The target is a bacterial peptidoglycan binding-like domain-containing protein.

Target sequence: MSNNSEIKCLQTFLKSQGVDIYPEGFVTGYFGSLTRSAVIRFQEKYRVEILAPLGLFSGTGVVGPATRIKINFFLSDG

Starting antibody Fv, with heavy (HC) and light (LC) chains each numbered sequentially: VH: EVQLQQSGAELVKPGASVKLSCTASGFDDDSNPSHWVKQRPEQGLEWIGRIMPSDQDTKYDPKFQGKATITADTSSNSAYLQLSSLTSEDTAVYYCSRLDVQEKRQYWGQGTLVTVSA VL: DIQMTQSPSSLSASLGGKVTITCKASQDIFNNVAWYQHKPGKGPRLLIHYADTLQPGIPSRFSGSGSGRDYSFSISNLEPEDIATYYCLQAFSEPTFGGGTKLEIK

This is the structural model for those sequences.
């Protein structure tokens, strides 16, 4: 997600995951440090699917393929 | 060059507190979590916790809640580990660690020895 | 809290030989195990992730295997630079390290 509307979609999704993931909850269309922190928290919650297969114990803050797959699972299930 | 530089060795008395520092340079993103790990020769490695530098959000292993306090200073690109009420069990080498996202590589500092001695 | 029981605690082996280290998890961790090399005065170095996937730049004489709760790590064709302490780490939940294995070469 790299353009304004895609970033708003991401932020809306992160907000839907709860205050533990995105406490600020802003849907700005700008991928800043608060959004990156929310992505990291999401990756930590789903580390089994996102981080561990990549050999990482630290969240990246980047919405890469593994993160997008998990997000899309939620969006298609809803 | 990506680097994590930790503060020097500490010799401290039981009951005191100590604050260790870890300064990052050359990383592609200064908002990634800083992690702290404890190493005792006979106990191996223990994850202490991590901090999100942008909002100071922390997460700790329950064994270290009340013992460890992790803070960060984004202006100096530094993370800190404070250990309180020191005992001989706190004698260890402490490592900081941080992901370089561009390289997809977890970097580690050189370690800081804390010795708690009467 | 997931415990990682690593054995043996120490090993002694000959140059050119092979060693195997094991870790047993207290529950299924679905291959979410990593193996680290640690030398005094340096930070830990990731060798293997996801049970059997070798990190870029790590020699192929390092290998990992296992499933469920039972995981193994091997070093073949031992070299002097392999003197280190080795740790497993579970990444299924909040990270938990094994107790470590100190390797000496004689």
């Amino acid at each position: 997600m790299s353009n304004n509307s895609e970033i708003k979609c991401l932020q809306t999704f992160l907000k839907s995951q709860g205050v533990d993931i995105y406490p600020e909850g802003f849907v700005t269309g700008y991928f800043g440090s608060l959004t990156r922190s929310a992505v990291i928290r999401f990756q930590e919650k789903y580390r089994v699917e996102i981080l561990a297969p990549l050999g990482l114990f630290s969240g990246t803050g980047v919405v890469g393929p593994a993160t997008r797959i998990k997000i899309n699972f939620f969006l298609s299930d809803g | 060059e990506v680097q994590l530089q930790q503060s020097g060795a500490e010799l401290v008395k039981p009951g005191a507190s100590v604050k260790l520092s870890c300064t990052a340079s050359g990383f592609d993103d200064d908002s990634n979590p800083s992690h702290w790990v404890k190493q005792r020769p006979e106990q191996g490695l223990e994850w202490i916790g991590r901090i999100m530098p942008s909002d100071q959000d922390t997460k700790y292993d329950p064994k270290f809640q009340g013992k460890a306090t992790i803070t960060a200073d984004t202006s100096s690109n530094s993370a800190y580990l404070q250990l309180s009420s020191l005992t001989s069990e706190d004698t260890a080498v402490y490592y900081c660690s941080r992901l370089d996202v561009q390289e997809k590589r977890q970097y580690w500092g050189q370690g800081t020895l804390v010795t708690v001695s009467a | 809290d997931i415990q990682m029981t690593q054995s043996p605690s120490s090993l002694s082996a000959s140059l050119g030989g092979k060693v195997t280290i094991t870790c047993k998890a207290s529950q299924d961790i679905f291959n979410n195990v990593a193996w680290y090399q640690h030398k005094p005065g340096k930070g830990p170095r990731l060798l293997i992730h996801y049970a059997d996937t070798l990190q870029p730049g790590i020699p192929s004489r390092f290998s990992g295997s296992g499933s469920g709760r039972d995981y193994s790590f091997s070093i073949s064709n031992l070299e002097p630079e392999d003197i280190a302490t080795y740790y497993c780490l579970q990444a299924f939940s909040e990270p938990t390290f094994g107790g470590g294995t100190k390797l000496e070469i004689k």

None of these binders has been made or assayed; all structures and binding effects are computed predictions.

## Mutant 1: HC 29, HC 52, LC 95

The replacements are HC Asp29 to Trp, HC Met52 to Tyr and LC Pro95 to Met. In the starting design, HC Asp29 forms a salt bridge with target Arg36, HC Met52 packs against target Ile40, and LC Pro95 rests on target Phe57.

The combination is predicted to weaken binding greatly, and no reliable pose emerges. Loss of the charge pair, crowding by the aromatic rings or a loosened light-chain loop could each be responsible. The starting design remains the running best.

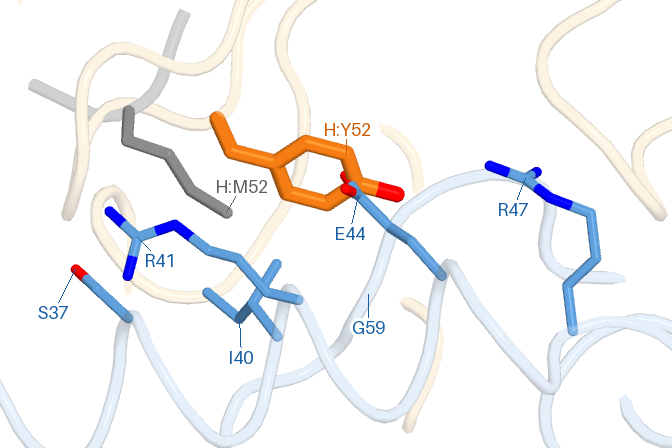
HC Met52 to Tyr, overlaid on the earlier pose near target Ser37, Ile40 and Arg41, with the old side chain gray, the new one orange and target residues blue. Each close-up shows one of several predicted models, with close polar atoms joined by dashes; the text follows the consensus of the predictions, so the two can differ.

## Mutant 2: HC 56, HC 101, LC 93

HC Gln56 changes to Gly, HC Val101 to Leu and LC Ser93 to Tyr. HC Gln56 has no lasting contact, HC Val101 lies against target Thr60 and Val62, and LC Ser93 grazes target Arg47.

In this variant the modelled interaction is weakened, and its geometry is uncertain. Leucine may be too long for the space valine occupies, although either of the other replacements could be the cause. None is retained.

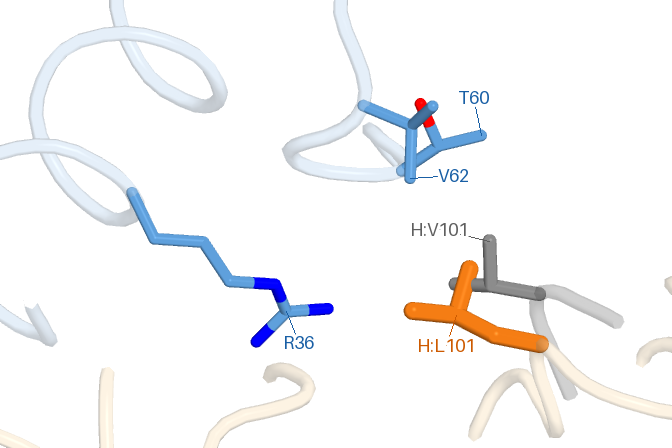
HC Val101 to Leu, with target Arg36, Thr60 and Val62.

## Mutant 3: HC 55, HC 59, LC 92

This mutant takes HC Asp55 to Ile, HC Lys59 to Gly and LC Phe92 to Ala. HC Asp55 pairs with target Arg41 while lying near the like-charged target Glu24. HC Lys59 pairs with target Glu44, and LC Phe92 covers target Val48.

Predicted binding is severely impaired, with no dependable placement of the antibody. Giving up salt bridges and hydrophobic cover together probably costs more than any relief of repulsion returns. The running best stands.

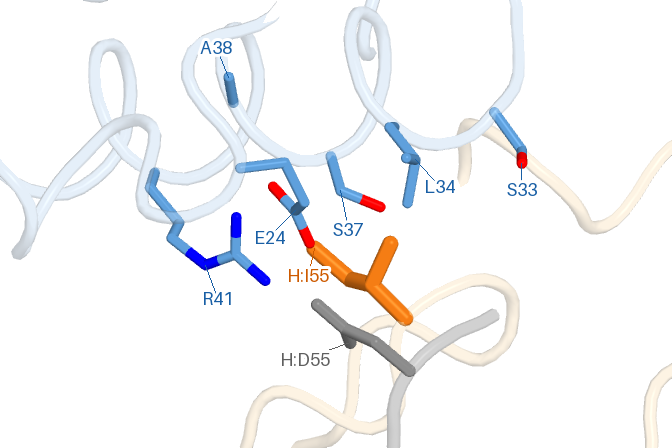
HC Asp55 to Ile, overlaid on the earlier pose beside target Glu24, Ser37 and Arg41.

## Mutant 4: HC 29, HC 57, LC 93

Here HC Asp29 becomes Gln, HC Asp57 becomes Trp and LC Ser93 becomes Lys. The aspartates form salt bridges with target Arg36 and Arg41, respectively, and the serine just reaches target Arg47.

These replacements make for a much worse predicted binder, whose contacts cannot be assigned with confidence. All of them shift the antibody toward positive charge opposite target arginines, which suggests an electrostatic mismatch. They are discarded.

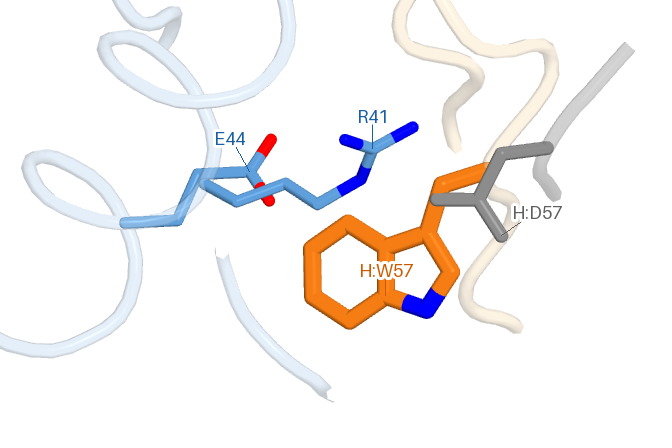
HC Asp57 to Trp, overlaid on the earlier pose beside target Arg41 and Glu44.

## Mutant 5: HC 31, HC 52, HC 101

HC Ser31 to Phe is combined with HC Met52 to Tyr and HC Val101 to Leu. The serine brushes target Arg36 and Ile40, the methionine sits on target Ile40, and the valine meets target Thr60 and Val62.

Computed binding strength seems far lower than for the running best, which is kept. No convincing pose is found. Every replacement adds bulk, so crowding is plausible. HC Tyr52 and HC Leu101 have each appeared in another weakened mutant, but neither has been examined alone.

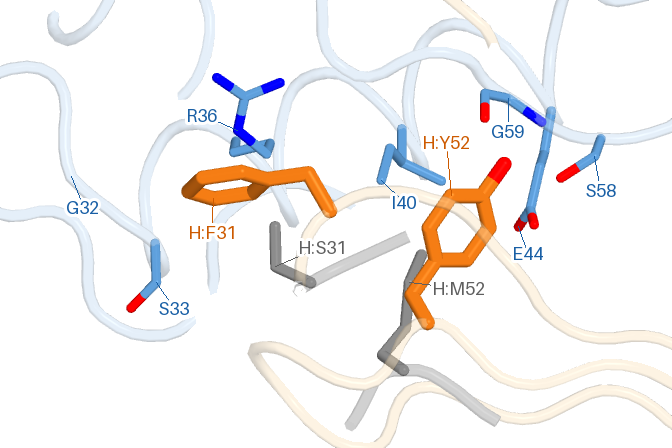
HC Met52 to Tyr and HC Ser31 to Phe, overlaid on the earlier pose near target Ser33, Arg36 and Ile40.

## Mutant 6: LC 91

The sole replacement is LC Ala91 to Leu, in the third light-chain binding loop. The alanine makes only marginal contact with target Arg47 and Ala52.

The replacement strengthens predicted binding. LC Leu91 packs against target Ala52, Gly55 and Phe57, where a helix gives way to a loop. Its branched side chain appears to fill nonpolar space that a methyl group leaves open, without burying any polar group. This mutant becomes the running best.

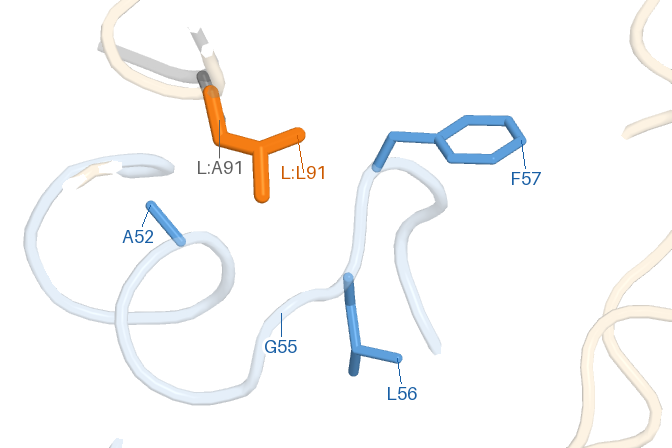
LC Ala91 to Leu, with target Ala52, Gly55, Leu56 and Phe57.

## Mutant 7: HC 33, HC 57, HC 101

The replacements are HC Pro33 to Tyr, HC Asp57 to Arg and HC Val101 to Gln. The proline contacts target Ile40, the aspartate pairs with target Arg41, and the valine rests on target Thr60 and Val62.

In this variant the predicted interaction is greatly weakened, and the complex has no trustworthy pose. Charge reversal opposite target Arg41 is a likely contributor, but the disturbance of both packing sites may matter as much. The running best is unchanged.

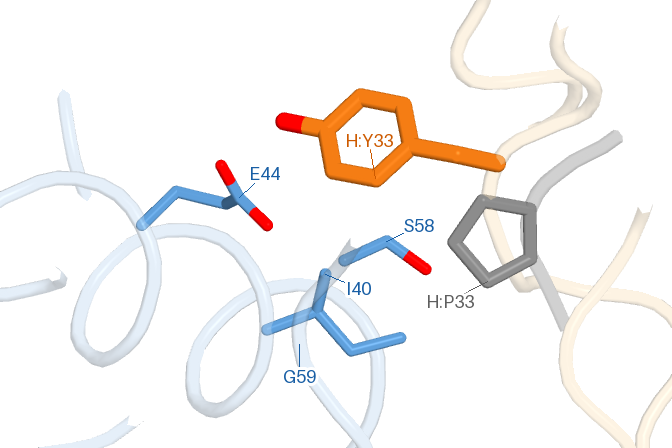
HC Pro33 to Tyr, with target Ile40, Glu44, Ser58 and Gly59.

## Mutant 8: HC 28, HC 35, HC 54

HC Asp28 changes to Trp, HC His35 to Val and HC Ser54 to Gln. HC Asp28 has no stable partner. HC His35 packs against target Phe57 and Ser58 and hydrogen-bonds to the latter, while HC Ser54 hydrogen-bonds to target Ser37.

Modelled binding is heavily impaired, leaving the new contacts unresolved. Valine's side chain cannot hydrogen-bond, and glutamine may overshoot a partner that serine reaches comfortably. The set is dropped.

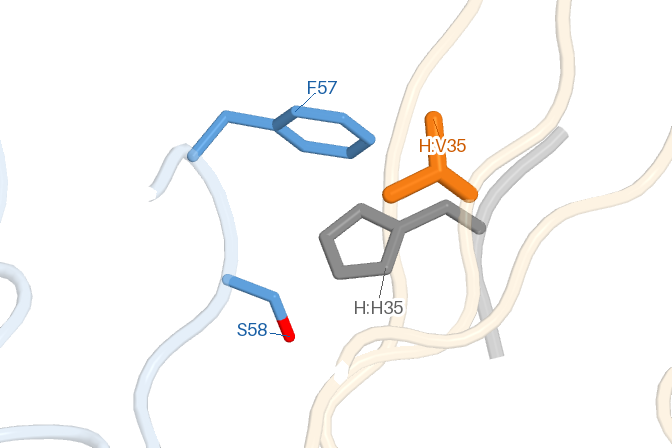
HC His35 to Val, overlaid on the earlier pose beside target Phe57 and Ser58.

## Mutant 9: HC 50, HC 99, LC 93

This mutant takes HC Arg50 to Pro, HC Leu99 to Lys and LC Ser93 to Thr. The arginine forms a salt bridge with target Glu44, the leucine lies on target Thr60, and the serine skims target Arg47.

The combination makes for a far worse binder in the prediction, with no well-defined pose. Proline removes a charge and may distort the backbone, while lysine brings a charge to a packing site. Either seems more disruptive than the conservative threonine. Nothing is carried forward.

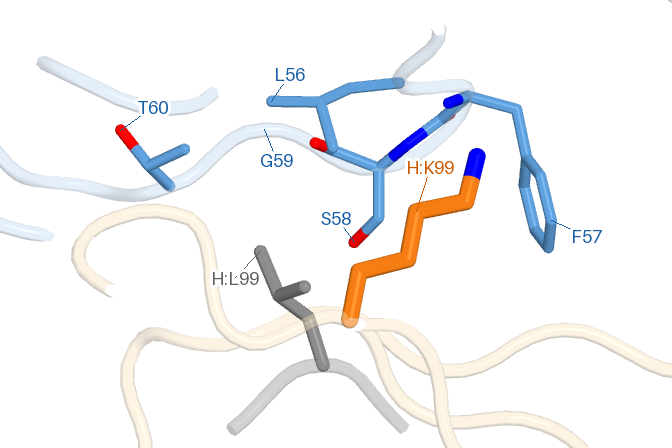
HC Leu99 to Lys, overlaid on the earlier pose near target Phe57, Ser58 and Thr60.

## Mutant 10: HC 31, HC 52, LC 92

Here HC Ser31 becomes Asp, HC Met52 becomes Leu and LC Phe92 becomes Tyr. The serine lightly touches target Ser33, Arg36 and Ile40. The methionine packs against target Ile40, and the phenylalanine against target Val48.

Predicted binding strength seems higher than for the running best. HC Asp31 makes a backbone hydrogen bond with target Arg36, HC Leu52 contacts target Ser37 as well as Ile40, and LC Tyr92 stays on target Val48. Leucine may fit the helix more closely than methionine or tyrosine, and aspartate may suit the nearby arginine, but their contributions cannot be separated. All three enter the running best.

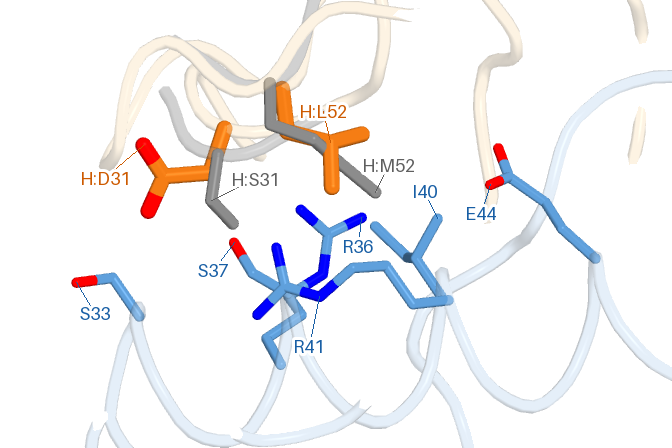
HC Met52 to Leu and HC Ser31 to Asp, with target Ser33, Arg36, Ser37 and Ile40.

## Mutant 11: HC 35

HC His35 changes to Asn. The histidine lies against target Phe57 and Ser58, with a hydrogen bond to that serine.

The replacement is predicted to weaken binding. HC Asn35 preserves the hydrogen bond and the contact with target Phe57, but packing against target Ser58 passes to HC Pro33. The imidazole ring probably supplies a fit that a small amide cannot, so the hydrogen bond alone seems insufficient. Histidine stays.

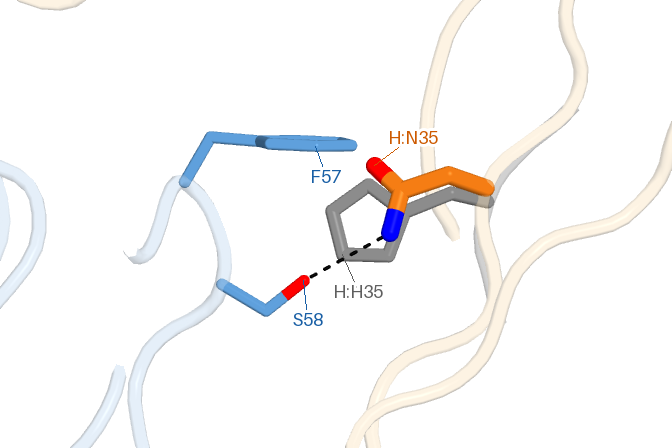
HC His35 to Asn, with target Phe57 and Ser58.

## Mutant 12: HC 29, HC 33, HC 55

The replacements are HC Asp29 to Glu, HC Pro33 to Leu and HC Asp55 to Arg. HC Asp29 now only grazes target Arg36. HC Pro33 sits on target Ile40, and HC Asp55 pairs with target Arg41 near target Glu24.

In this variant the computed interaction is much weakened, despite new contacts. HC Glu29 forms a salt bridge with target Arg36, and HC Leu33 spreads over target Ile40, Glu44 and Ser58. HC Arg55 pairs with target Glu24 but presses against the like-charged target Arg41. Meanwhile, HC Lys59 loses its salt bridge to target Glu44, and HC His35 its packing on target Ser58. Repulsion and disturbed neighbours probably outweigh the gains, and the mutant is set aside.

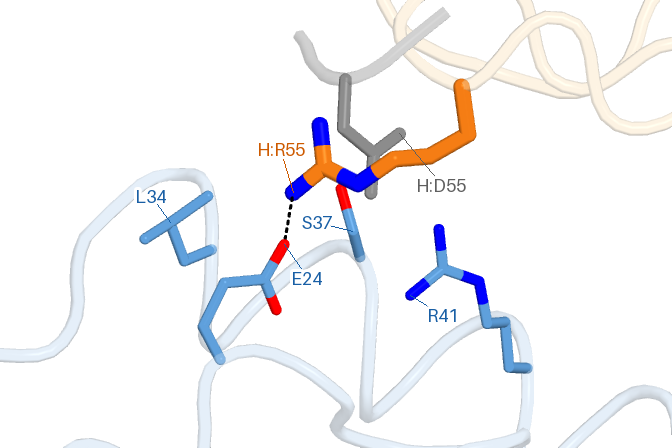
HC Asp55 to Arg, with target Glu24, Leu34, Ser37 and Arg41.

## Mutant 13: LC 32

LC Asn32, which rests against target Ala52 from the first light-chain binding loop, changes to Trp.

Predicted binding is impaired. The indole reaches target Val48 and Pro53 as well as Ala52, so the contacts do not explain the loss. Strain from accommodating the large ring is one possibility. Asparagine is retained.

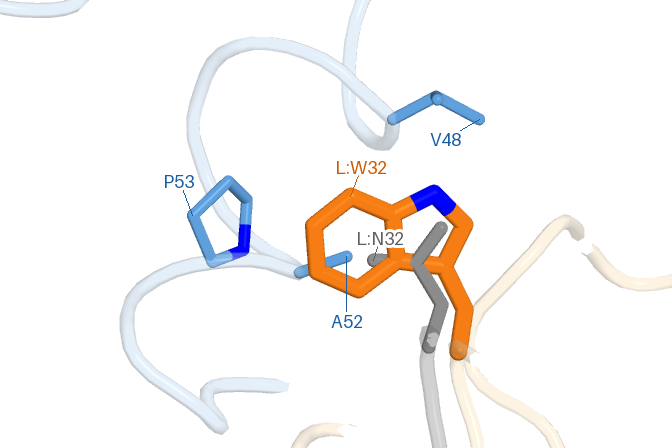
LC Asn32 to Trp, with target Val48, Ala52 and Pro53.

## Mutant 14: LC 94

LC Glu94 changes to Gln. The glutamate, paired with target Arg47 in the starting design, makes only glancing contact with it in the running best.

The replacement makes for an essentially unchanged binder in the model. Glutamine touches the arginine just as lightly, suggesting that this charge contributes little here. The running best keeps glutamate.

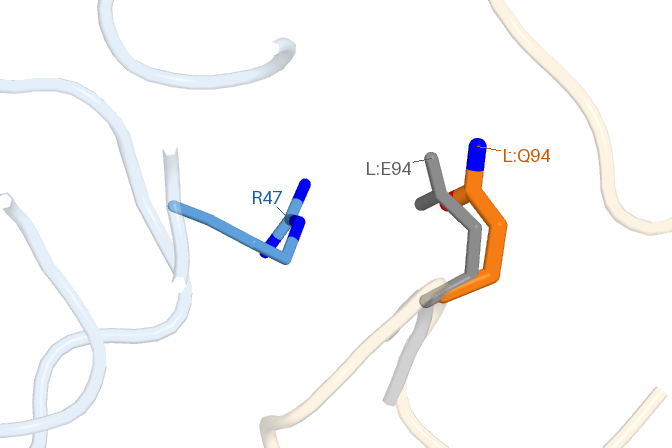
LC Glu94 to Gln, with target Arg47.

## Mutant 15: HC 32, HC 101

HC Asn32 to Pro is combined with HC Val101 to Ala. In the running best, the asparagine hydrogen-bonds to target Arg36, and the valine packs against target Thr60 and Val62.

Computed binding strength seems higher than for the running best. HC Pro32 has no persistent target contact, HC Ala101 keeps only target Thr60, and HC Asp31 loses its backbone hydrogen bond with target Arg36. The contacts therefore do not account for the gain. Proline may stiffen its loop, or alanine may ease a tight fit, which would agree with the weaker predictions for mutants carrying Leu or Gln at HC 101. Both replacements are kept.

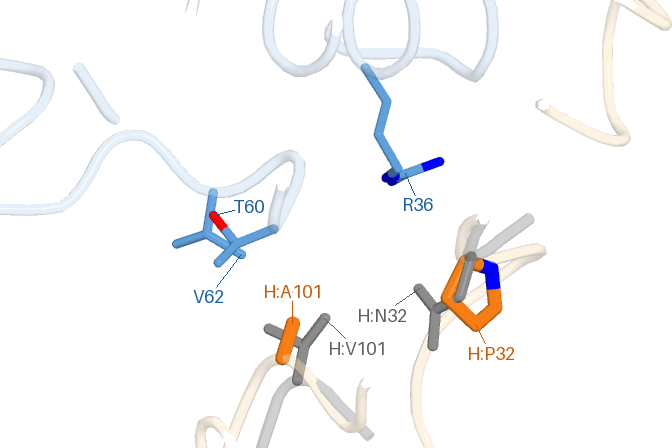
HC Val101 to Ala and HC Asn32 to Pro, with target Arg36, Thr60 and Val62.

## The resulting design

Mutant 15 is the best overall, with a confidently modelled interface and much stronger predicted binding than the starting design. It carries Asp31, Pro32, Leu52 and Ala101 in the HC, and Leu91 and Tyr92 in the LC.

Final sequence: VH: EVQLQQSGAELVKPGASVKLSCTASGFDDDDPPSHWVKQRPEQGLEWIGRILPSDQDTKYDPKFQGKATITADTSSNSAYLQLSSLTSEDTAVYYCSRLDAQEKRQYWGQGTLVTVSA VL: DIQMTQSPSSLSASLGGKVTITCKASQDIFNNVAWYQHKPGKGPRLLIHYADTLQPGIPSRFSGSGSGRDYSFSISNLEPEDIATYYCLQLYSEPTFGGGTKLEIK

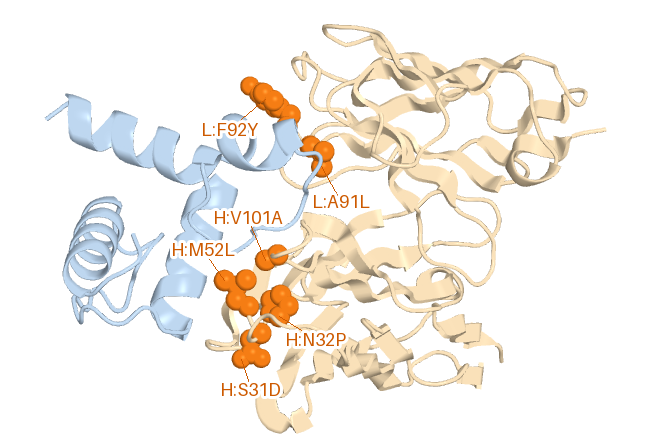
The whole final complex, with the target pale blue, the binder pale orange and the side chains that differ from the start as orange spheres.

## What the target favours

The predictions favour close packing around target Phe57, supplied by HC His35, Gln106 and Trp108 and LC Leu91 and Pro95. The clearest single-position evidence supports an aliphatic side chain larger than alanine at LC 91, and histidine over asparagine at HC 35, facing target Ser58. Nearby, LC His49 hydrogen-bonds to the backbone of target Pro53, LC Tyr92 provides a ring over target Val48, and HC Leu99 and the small HC Ala101 meet target Thr60.

Along the target's helix, the favoured designs place compact nonpolar residues, HC Pro33 and Leu52, on target Ile40, and the short hydroxyl of HC Ser54 at target Ser37. Acidic HC Asp55 and Asp57 face target Arg41, while basic HC Arg50 and Lys59 face target Glu44. These preferences rest on combined replacements and are less certain individually. Firm contact with target Arg36 appears dispensable, as does the charge of LC Glu94, although its salt bridge with target Arg47 returns in the final model.

The predictions argue against removing or reversing the charges opposite target Arg41 and Glu44, against tryptophan at LC 32 and, more tentatively, against added bulk at HC 33, 52 and 101. They favour filling available space while leaving neighbouring interactions intact.